Student: The target is the highly reducing polyketide synthase FUM1 from the Colletotrichum orbiculare species complex, possibly just one domain of it: MSNEELSRAVRELSSNIVSLQSDETTSFLATHIGKTLCEFQLRREPGLDLQARLTDIGMDSLVSIEIRAWIRQWLGVDLATLENVGSGNLHKLAVTVQKRMMIAKHNSKT

The starting binder is a 113-residue nanobody: DVQLQASGGGSVQAGGSLRLSCVASQNIFANSMVGWYRQVPGSQRERVALIIDDETYYAGSVEGRFTISRDNAKNSIYLQMNNLKPEDSAVYYCRAVTDRVYWGQGTQVTVSS

Co-folded model of the target and the binder:
Amino acid sequence: MSNEELSRAVRELSSNIVSLQSDETTSFLATHIGKTLCEFQLRREPGLDLQARLTDIGMDSLVSIEIRAWIRQWLGVDLATLENVGSGNLHKLAVTVQKRMMIAKHNSKT
Amino acid sequence: DVQLQASGGGSVQAGGSLRLSCVASQNIFANSMVGWYRQVPGSQRERVALIIDDETYYAGSVEGRFTISRDNAKNSIYLQMNNLKPEDSAVYYCRAVTDRVYWGQGTQVTVSS
Repeated sequence: MSNEELSRAVRELSSNIVSLQSDETTSFLATHIGKTLCEFQLRREPGLDLQARLTDIGMDSLVSIEIRAWIRQWLGVDLATLENVGSGNLHKLAVTVQKRMMIAKHNSKT
Repeated sequence: DVQLQASGGGSVQAGGSLRLSCVASQNIFANSMVGWYRQVPGSQRERVALIIDDETYYAGSVEGRFTISRDNAKNSIYLQMNNLKPEDSAVYYCRAVTDRVYWGQGTQVTVSS
């Protein structure tokens, strides 16, 4: 899936609060963020473990800057440096992104 | 299809300098996250320098010695490497992130003590 196709899918998910807050959307986000992190590092892992620590799949201070810029550009969510992008696992990162999407949708009335 | 061609590697004594170039076959660097990575055989590819939103970021091991730059008119990015050390020896790869991730083929840098 290209980043443009992903961005379109995310816009569709964000059009409906029920779909946006679903566990299926959490898994979708976690999977695509994880694949992107692997592509940034030219790593190939047969299957993503959404519960593996981000540091175990290569997250560090520079990767966190890079993935935040990517998330902003293609998922439409601006994560502050202090929002703990580099800690936890893929599932937790996806929940953080999902939460920010829900906040943004609430604020974009009118 | 977009291709990245890295060049400028070679052999140099410790304390020397090299300038790496990466040219893109299409104008992609202006609107992308770009950077240089390096890899020693048997290790994972590591980040060296990035340009994101016109800001530069460096690995701690190279900060103050390496400078990344971009010339959009020439569809190119560069890595100026000064005060080279033997631990800088690696294959250096350029990378661009747009709709997808593009990697160059690599250029070998060898620093002898």

Where do they meet?

Tutor: On a mostly helical site. Numbering each chain sequentially, without an antibody scheme, the target offers hydrophobic F40, L42, L62 and I65, charged E66 and R72, and N3 near the start of its chain. The structures, and the effect of every mutation, are computed predictions rather than measurements.

Student: Each round builds on the best design so far, the baseline. Does a binder with A to S at position 30 and V to T at position 97 outperform the starting one?

Tutor: No, it is predicted to underperform. Binder A30 has no steady contact, while V97 in CDR3 rests against target F40. Threonine's hydroxyl may suit that aromatic neighbour poorly, but the variant cannot be placed reliably, and neither mutation is isolated.

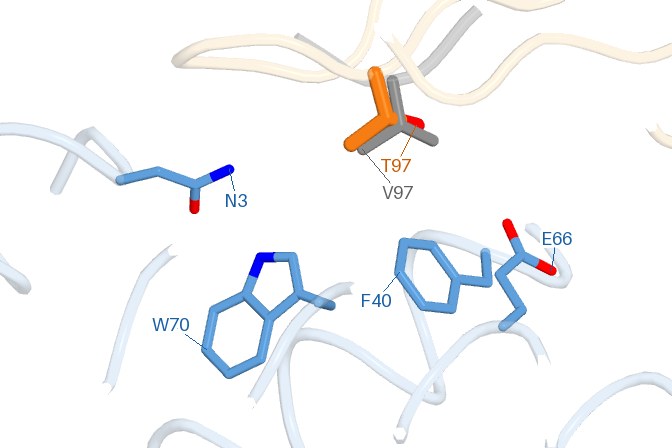
V to T at position 97, with the old side chain gray, the new one orange, and target N3, F40, E66 and W70 blue. The close-ups each come from a single predicted structure, whose polar contacts are dashed; the text goes by what most predictions agree on, which may be fewer bonds.

Student: True or false: with D to N at position 99, the binder no longer binds as well as the baseline.

Tutor: False; it is expected to bind about as well. The amide removes a negative charge near target E4, keeps the binder backbone's hydrogen bonds to N3, and touches E4 and W74. However, aspartate's bonds to the target backbone disappear, perhaps cancelling any benefit. The baseline stays.

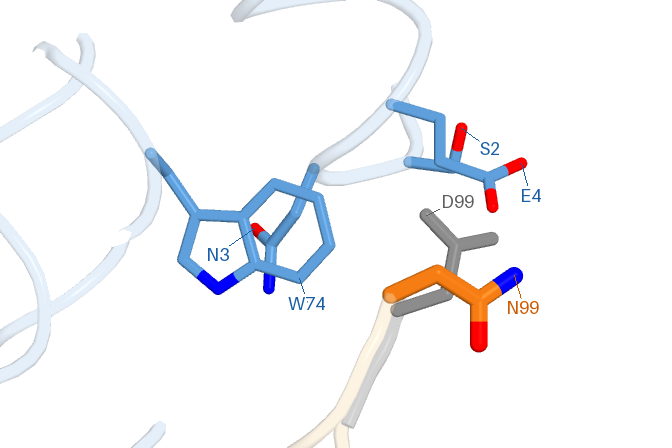
D to N at position 99, beside target S2, N3, E4 and W74.

Student: Does Y to A at position 57, with R to Y at position 95, sacrifice binding strength?

Tutor: Yes, predicted strength falls, and no dependable pose emerges. In the baseline, Y57 leans on target I65 and R95 forms a salt bridge with target E66. Losing the ring, the charge or both could be responsible.

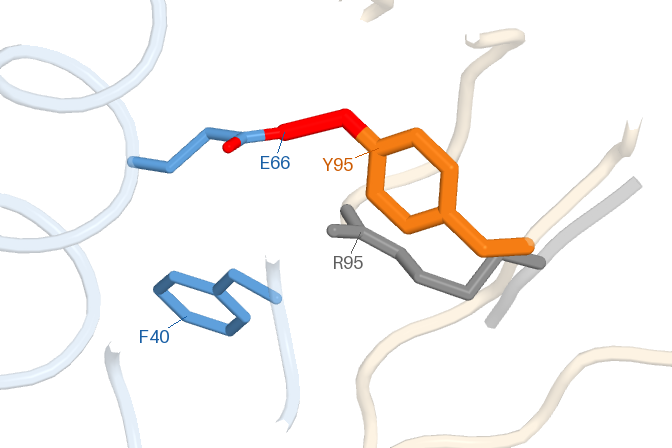
R to Y at position 95, with target F40 and E66.

Student: With V to P at position 97, is binding tightened or loosened?

Tutor: Loosened, the prediction suggests. Proline restricts the backbone and lacks an amide hydrogen, so it may distort the stretch that holds valine against target F40. The new arrangement is too uncertain to confirm that.

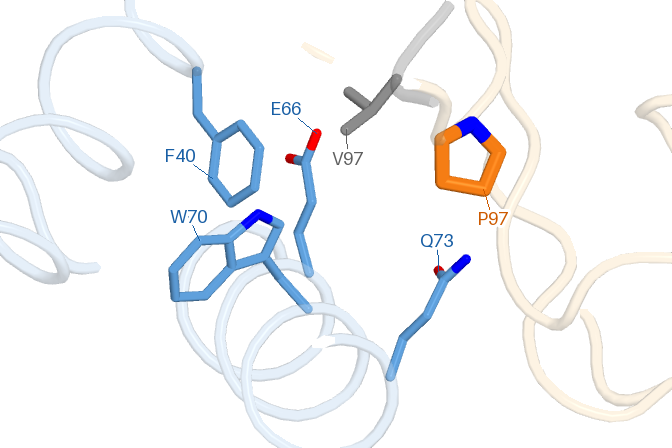
V to P at position 97, among target F40, E66, W70 and Q73.

Student: Does N to D at position 31 make the association less stable?

Tutor: Yes, the modelled association is less stable. N31 in the binder's CDR1 only grazes target Q73, and the variant has no trustworthy placement. The mutation adds a negative charge, but the contacts do not explain the loss.

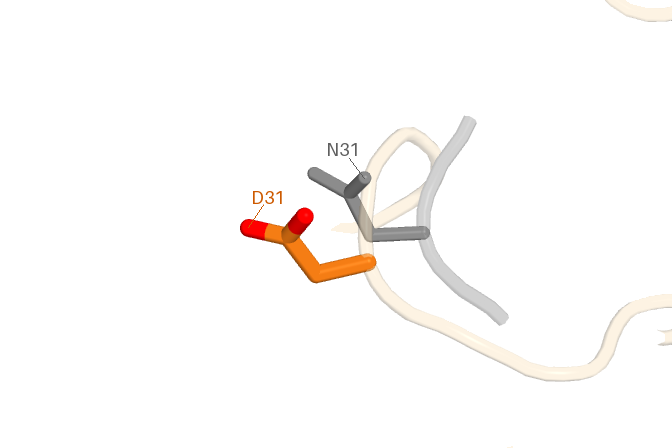
N to D at position 31, with no target residue close enough to draw.

Student: Does A to Q at position 59, plus V to I at position 97, outperform the baseline?

Tutor: No, they are predicted to perform alike. Binder Q59 brushes target L62, where alanine had no steady contact. I97 keeps valine's contact with target F40, though binder V101 loses its own. A slightly larger branched hydrophobe seems tolerated, but neither mutation is kept.

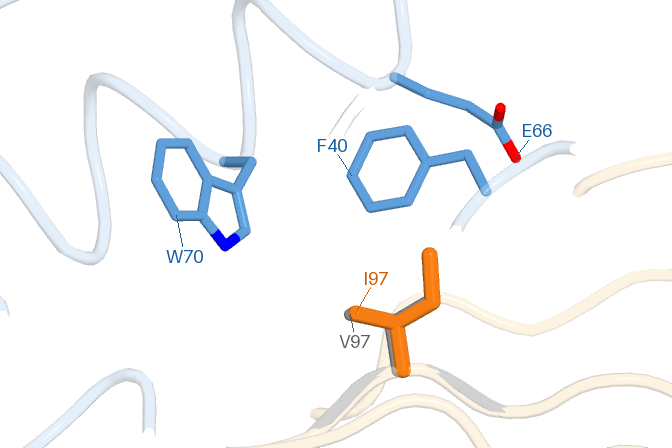
V to I at position 97, near target F40, E66 and W70.

Student: True or false: with Y to Q at position 58 and V to E at position 101, binding falls short of the baseline.

Tutor: True, it is expected to bind less well. Binder Y58 has no lasting contact, but V101 lies against target F40. A carboxylate beside that ring is a plausible cost, although the mutations come together and the resulting pose is unresolved.

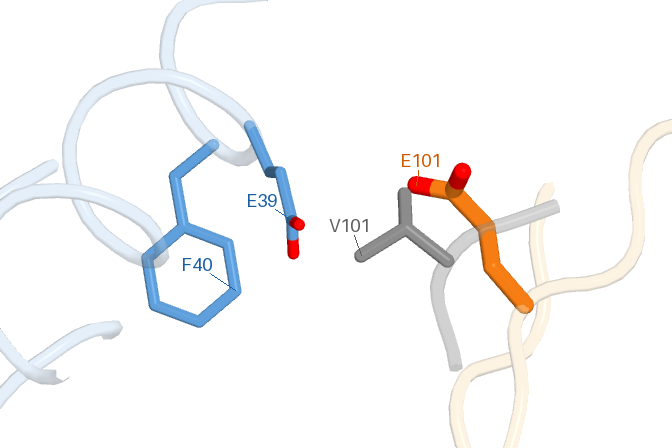
V to E at position 101, beside target E39 and F40.

Student: Does L to D at position 50 sacrifice binding strength?

Tutor: Yes, computed strength drops. L50 in the binder's CDR2 lightly touches target L62 and E66. The variant finds no convincing pose, but aspartate would sit between a hydrophobe and another acid, probably suiting neither.

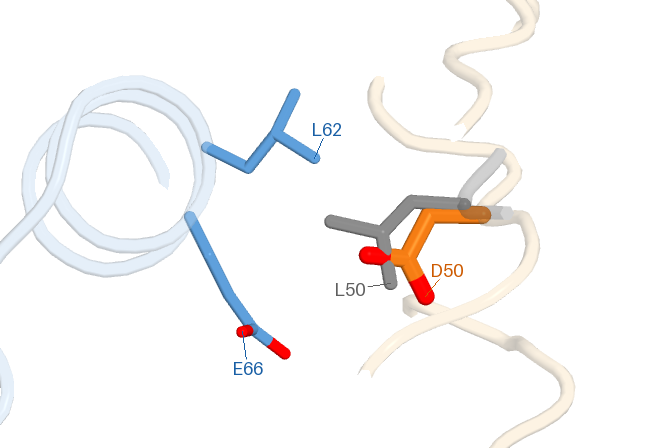
L to D at position 50, near target L62 and E66.

Student: With L to D at position 50 and Y to S at position 57 together, is binding tightened or loosened?

Tutor: Loosened in the prediction, again with an uncertain placement. The acid remains, and serine removes the ring that meets target I65, though its separate effect is unknown. The starting design is still the baseline.

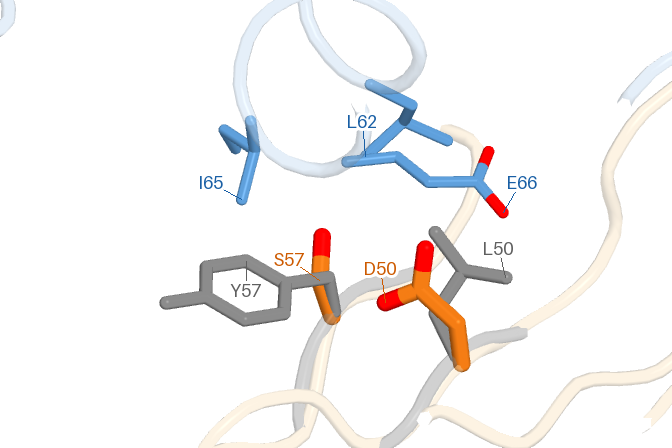
L to D at position 50 and Y to S at position 57, laid onto the earlier design's pose, with target L62, I65 and E66.

Student: Does D to N at position 99, with V to I at position 101, make the association less stable?

Tutor: No, it is predicted to become more stable, and both mutations enter the baseline. Binder N99 keeps its backbone bonds to target N3, while the longer I101 reaches target E39 as well as F40. Elsewhere, binder M33 and R47 lose touch with target A69 and V63, respectively. Since N99 alone makes little difference, isoleucine probably supplies the gain, by itself or in partnership with it.

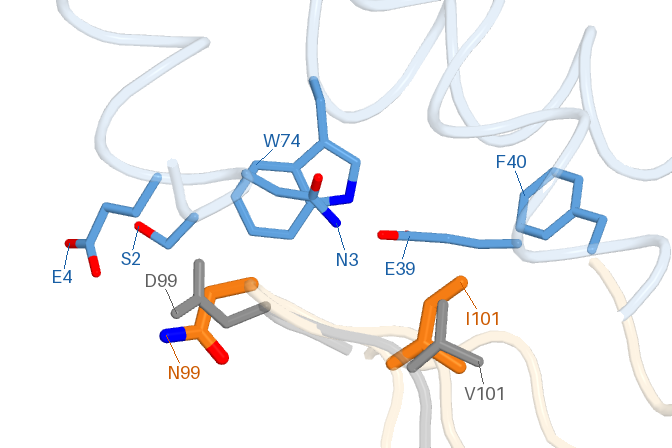
D to N at position 99 and V to I at position 101, with target N3, E4, E39 and F40.

Student: Does T to L at position 98 outperform this baseline?

Tutor: Yes, it outperforms in the prediction and is carried forward. Both residues hydrogen-bond to target N3 through their backbone. Leucine is larger and more hydrophobic, but no new contact accounts for the improvement.

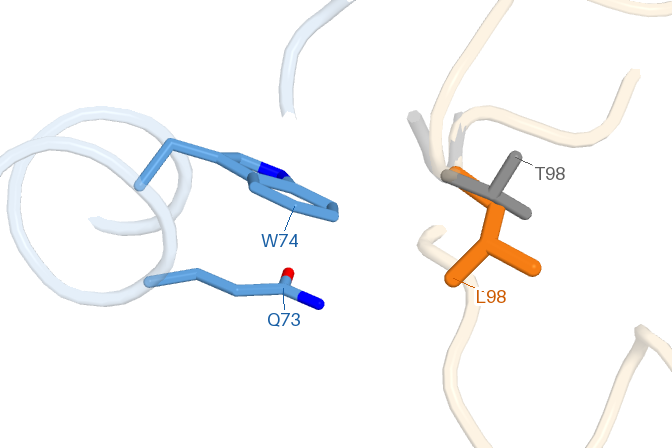
T to L at position 98, near target Q73 and W74.

Student: True or false: with Y to R at position 57, the binder no longer binds as well.

Tutor: True, modelled binding is weaker. Binder Y57 now rests on both target L62 and I65, and arginine touches the same pair. Presumably a flexible, charged side chain covers this hydrophobic patch less favorably than a ring.

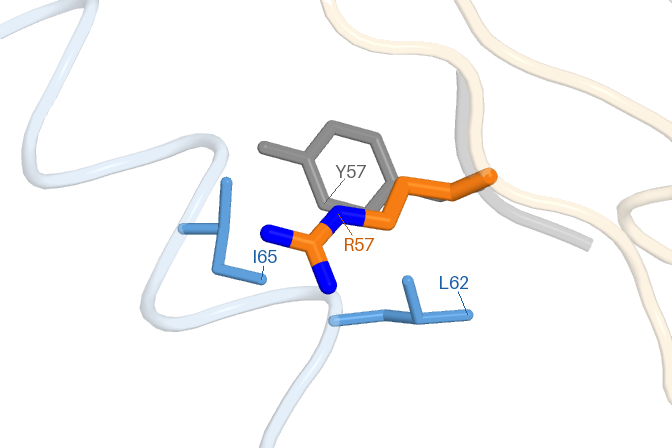
Y to R at position 57, beside target L62 and I65.

Student: Does Y to F at position 57, with L to I at position 98, sacrifice strength?

Tutor: Yes, the predicted loss is large, leaving no reliable pose. Phenylalanine removes the hydroxyl from the ring facing target L62 and I65. Isoleucine moves a branch next to the backbone that bonds to target N3. Both look conservative, and either could be at fault.

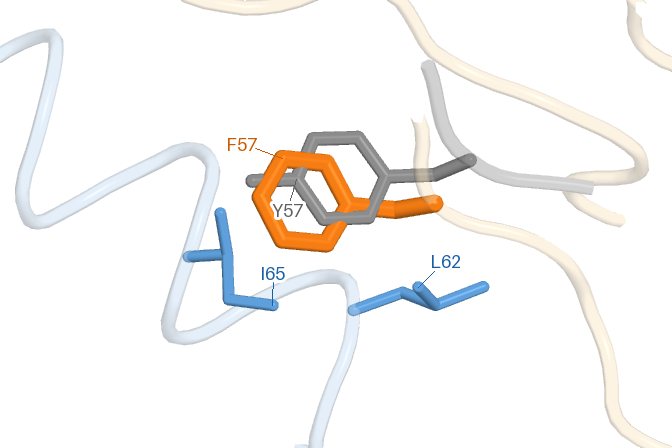
Y to F at position 57, beside target L62 and I65.

Student: With N to S at position 31, D to E at position 53 and Y to L at position 58, is binding tightened or loosened?

Tutor: Tightened, going by the prediction, so all three join the baseline. Binder S31 keeps the backbone hydrogen bond that N31 by now makes to target Q73. E53 preserves the salt bridge to target R72 and also meets A69, perhaps thanks to its extra methylene. Position 58 still has no steady contact, while binder L50 settles against target L62. Glutamate's reach is an appealing explanation, but this round cannot assign credit.

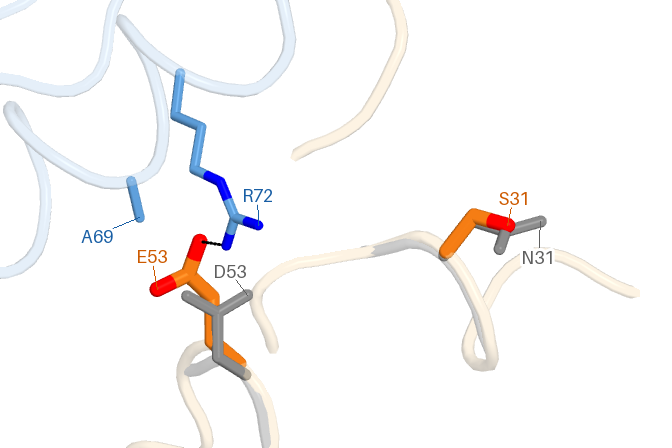
D to E at position 53 and N to S at position 31, with target A69 and R72.

Student: Do Y to F at position 57, R to Y at position 95 and L to M at position 98 make the association less stable?

Tutor: Yes, far less stable as modelled. Binder F57 keeps target I65 but loses L62. Y95 trades the salt bridge with target E66 for a hydrogen bond and packing. M98 retains the backbone bond to target N3 but lacks leucine's current contact with W74. Other contacts shift too, including loss of the bond to target Q73, and fresh packing elsewhere apparently cannot compensate. No single mutation can be blamed.

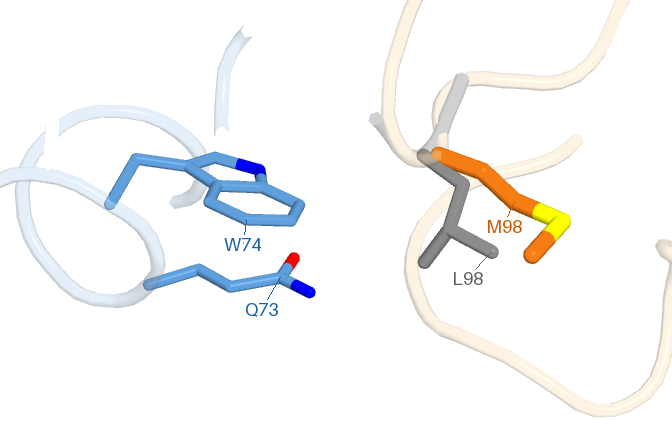
L to M at position 98, near target Q73 and W74.

Student: Does Y to L at position 57 outperform the baseline?

Tutor: No, it is expected to underperform. Leucine still touches target L62 and I65, so hydrophobicity alone seems insufficient. Taken with arginine's result, this suggests that tyrosine's flat shape or its hydroxyl matters.

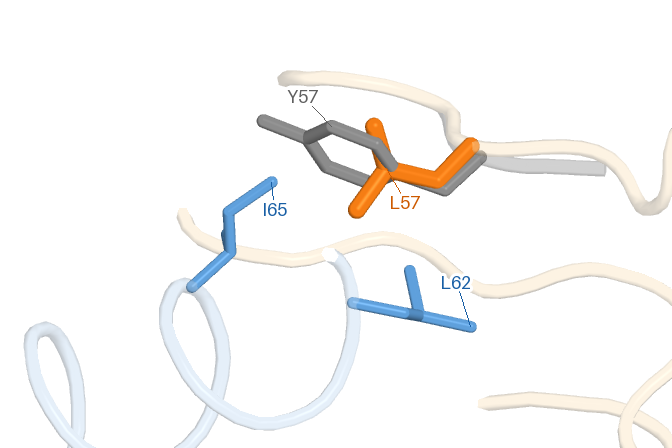
Y to L at position 57, beside target L62 and I65.

Student: True or false: with S to I at position 31, E to R at position 53 and L to D at position 98, the binder no longer matches the baseline.

Tutor: True, it is predicted to bind less well. Binder I31 merely skims target Q73, losing the hydrogen bond. R53 touches target A69 and R72, but replaces a salt bridge with neighbouring positive charges. D98 keeps its backbone bond to target N3 and loses W74, while binder N99 gains a bond to N3's backbone. Repulsion is a likely contributor, though it is not isolated.

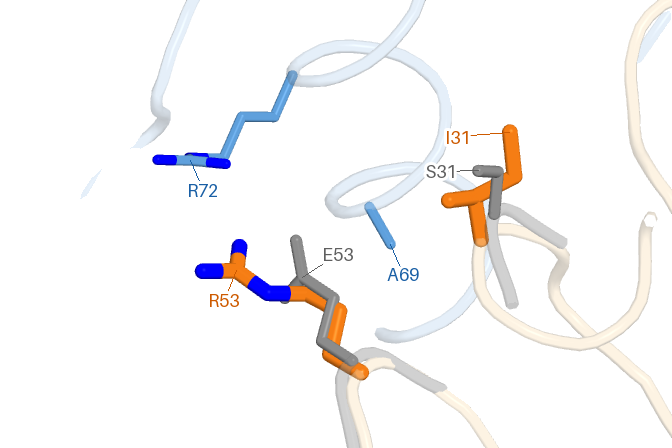
E to R at position 53 and S to I at position 31, with target A69 and R72.

Student: Does L to Y at position 58 sacrifice binding strength?

Tutor: No, computed strength is about the same, and L58 stays. Neither residue steadily touches the target. This reversal suggests that the earlier three-mutation gain comes from position 31, position 53 or both.

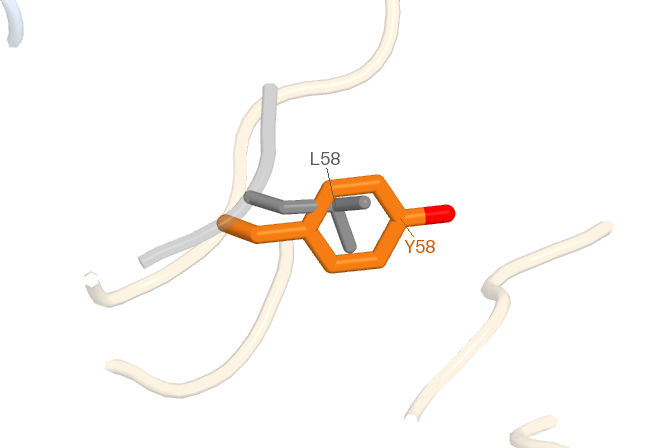
L to Y at position 58, with no target residue close enough to draw.

Student: With L to G at position 98, is binding tightened or loosened?

Tutor: Tightened, by the look of the prediction, and glycine is kept. It gives up leucine's contact with target W74 but holds the backbone bond to N3. Binder N99 gains a hydrogen bond to that residue's backbone, and binder R100 meets target S2. Glycine's flexibility may help the loop fit there. Yet leucine improves on threonine, and the N99 bond also appears in the D98 variant, so neither size nor that bond explains everything.

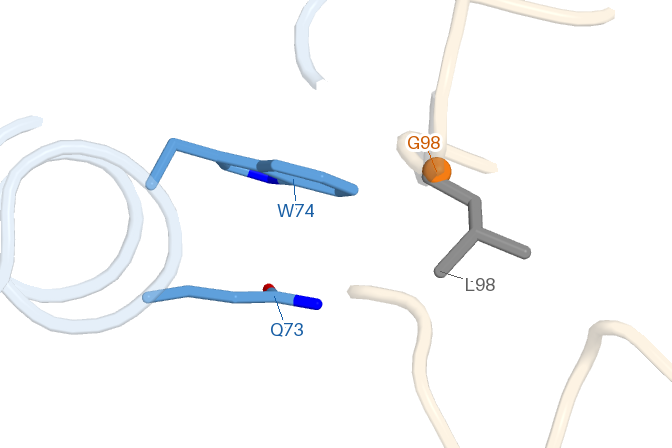
L to G at position 98, near target Q73 and W74.

Student: Which design comes out best overall?

Tutor: That glycine variant: DVQLQASGGGSVQAGGSLRLSCVASQNIFASSMVGWYRQVPGSQRERVALIIEDETYLAGSVEGRFTISRDNAKNSIYLQMNNLKPEDSAVYYCRAVGNRIYWGQGTQVTVSS

It differs from the start by carrying S31, E53, L58, G98, N99 and I101. Its predicted binding is far better, and its interface is confidently modelled.

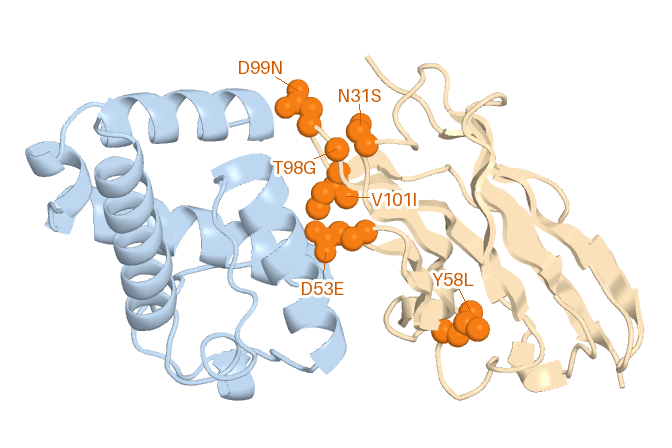
The whole final complex, target pale blue and binder pale orange, with side chains that differ from the start as orange spheres.

Student: So what does this target want from a binder?

Tutor: The predictions favor complementary charges: binder R47 and R95 against target E66, and an acid at position 53 against target R72. Around them, they favor hydrophobic cover, with valine or isoleucine at 97 and isoleucine at 101 over target F40, and L50 and Y57 over target L62 and I65. The binder's framework residues Y37, R45 and W103 surround target L42, although they, like R47, are never varied.

They also favor backbone hydrogen bonds, from binder position 31 to target Q73 and from positions 98 and 99 to target N3, where glycine followed by asparagine fares best.

They discourage acids at binder positions 31 and 50, proline at 97, and replacing Y57. Less certainly, because those mutations come in combinations, they count against polar or charged residues facing target F40, a positive charge facing target R72, and giving up the binder's R95.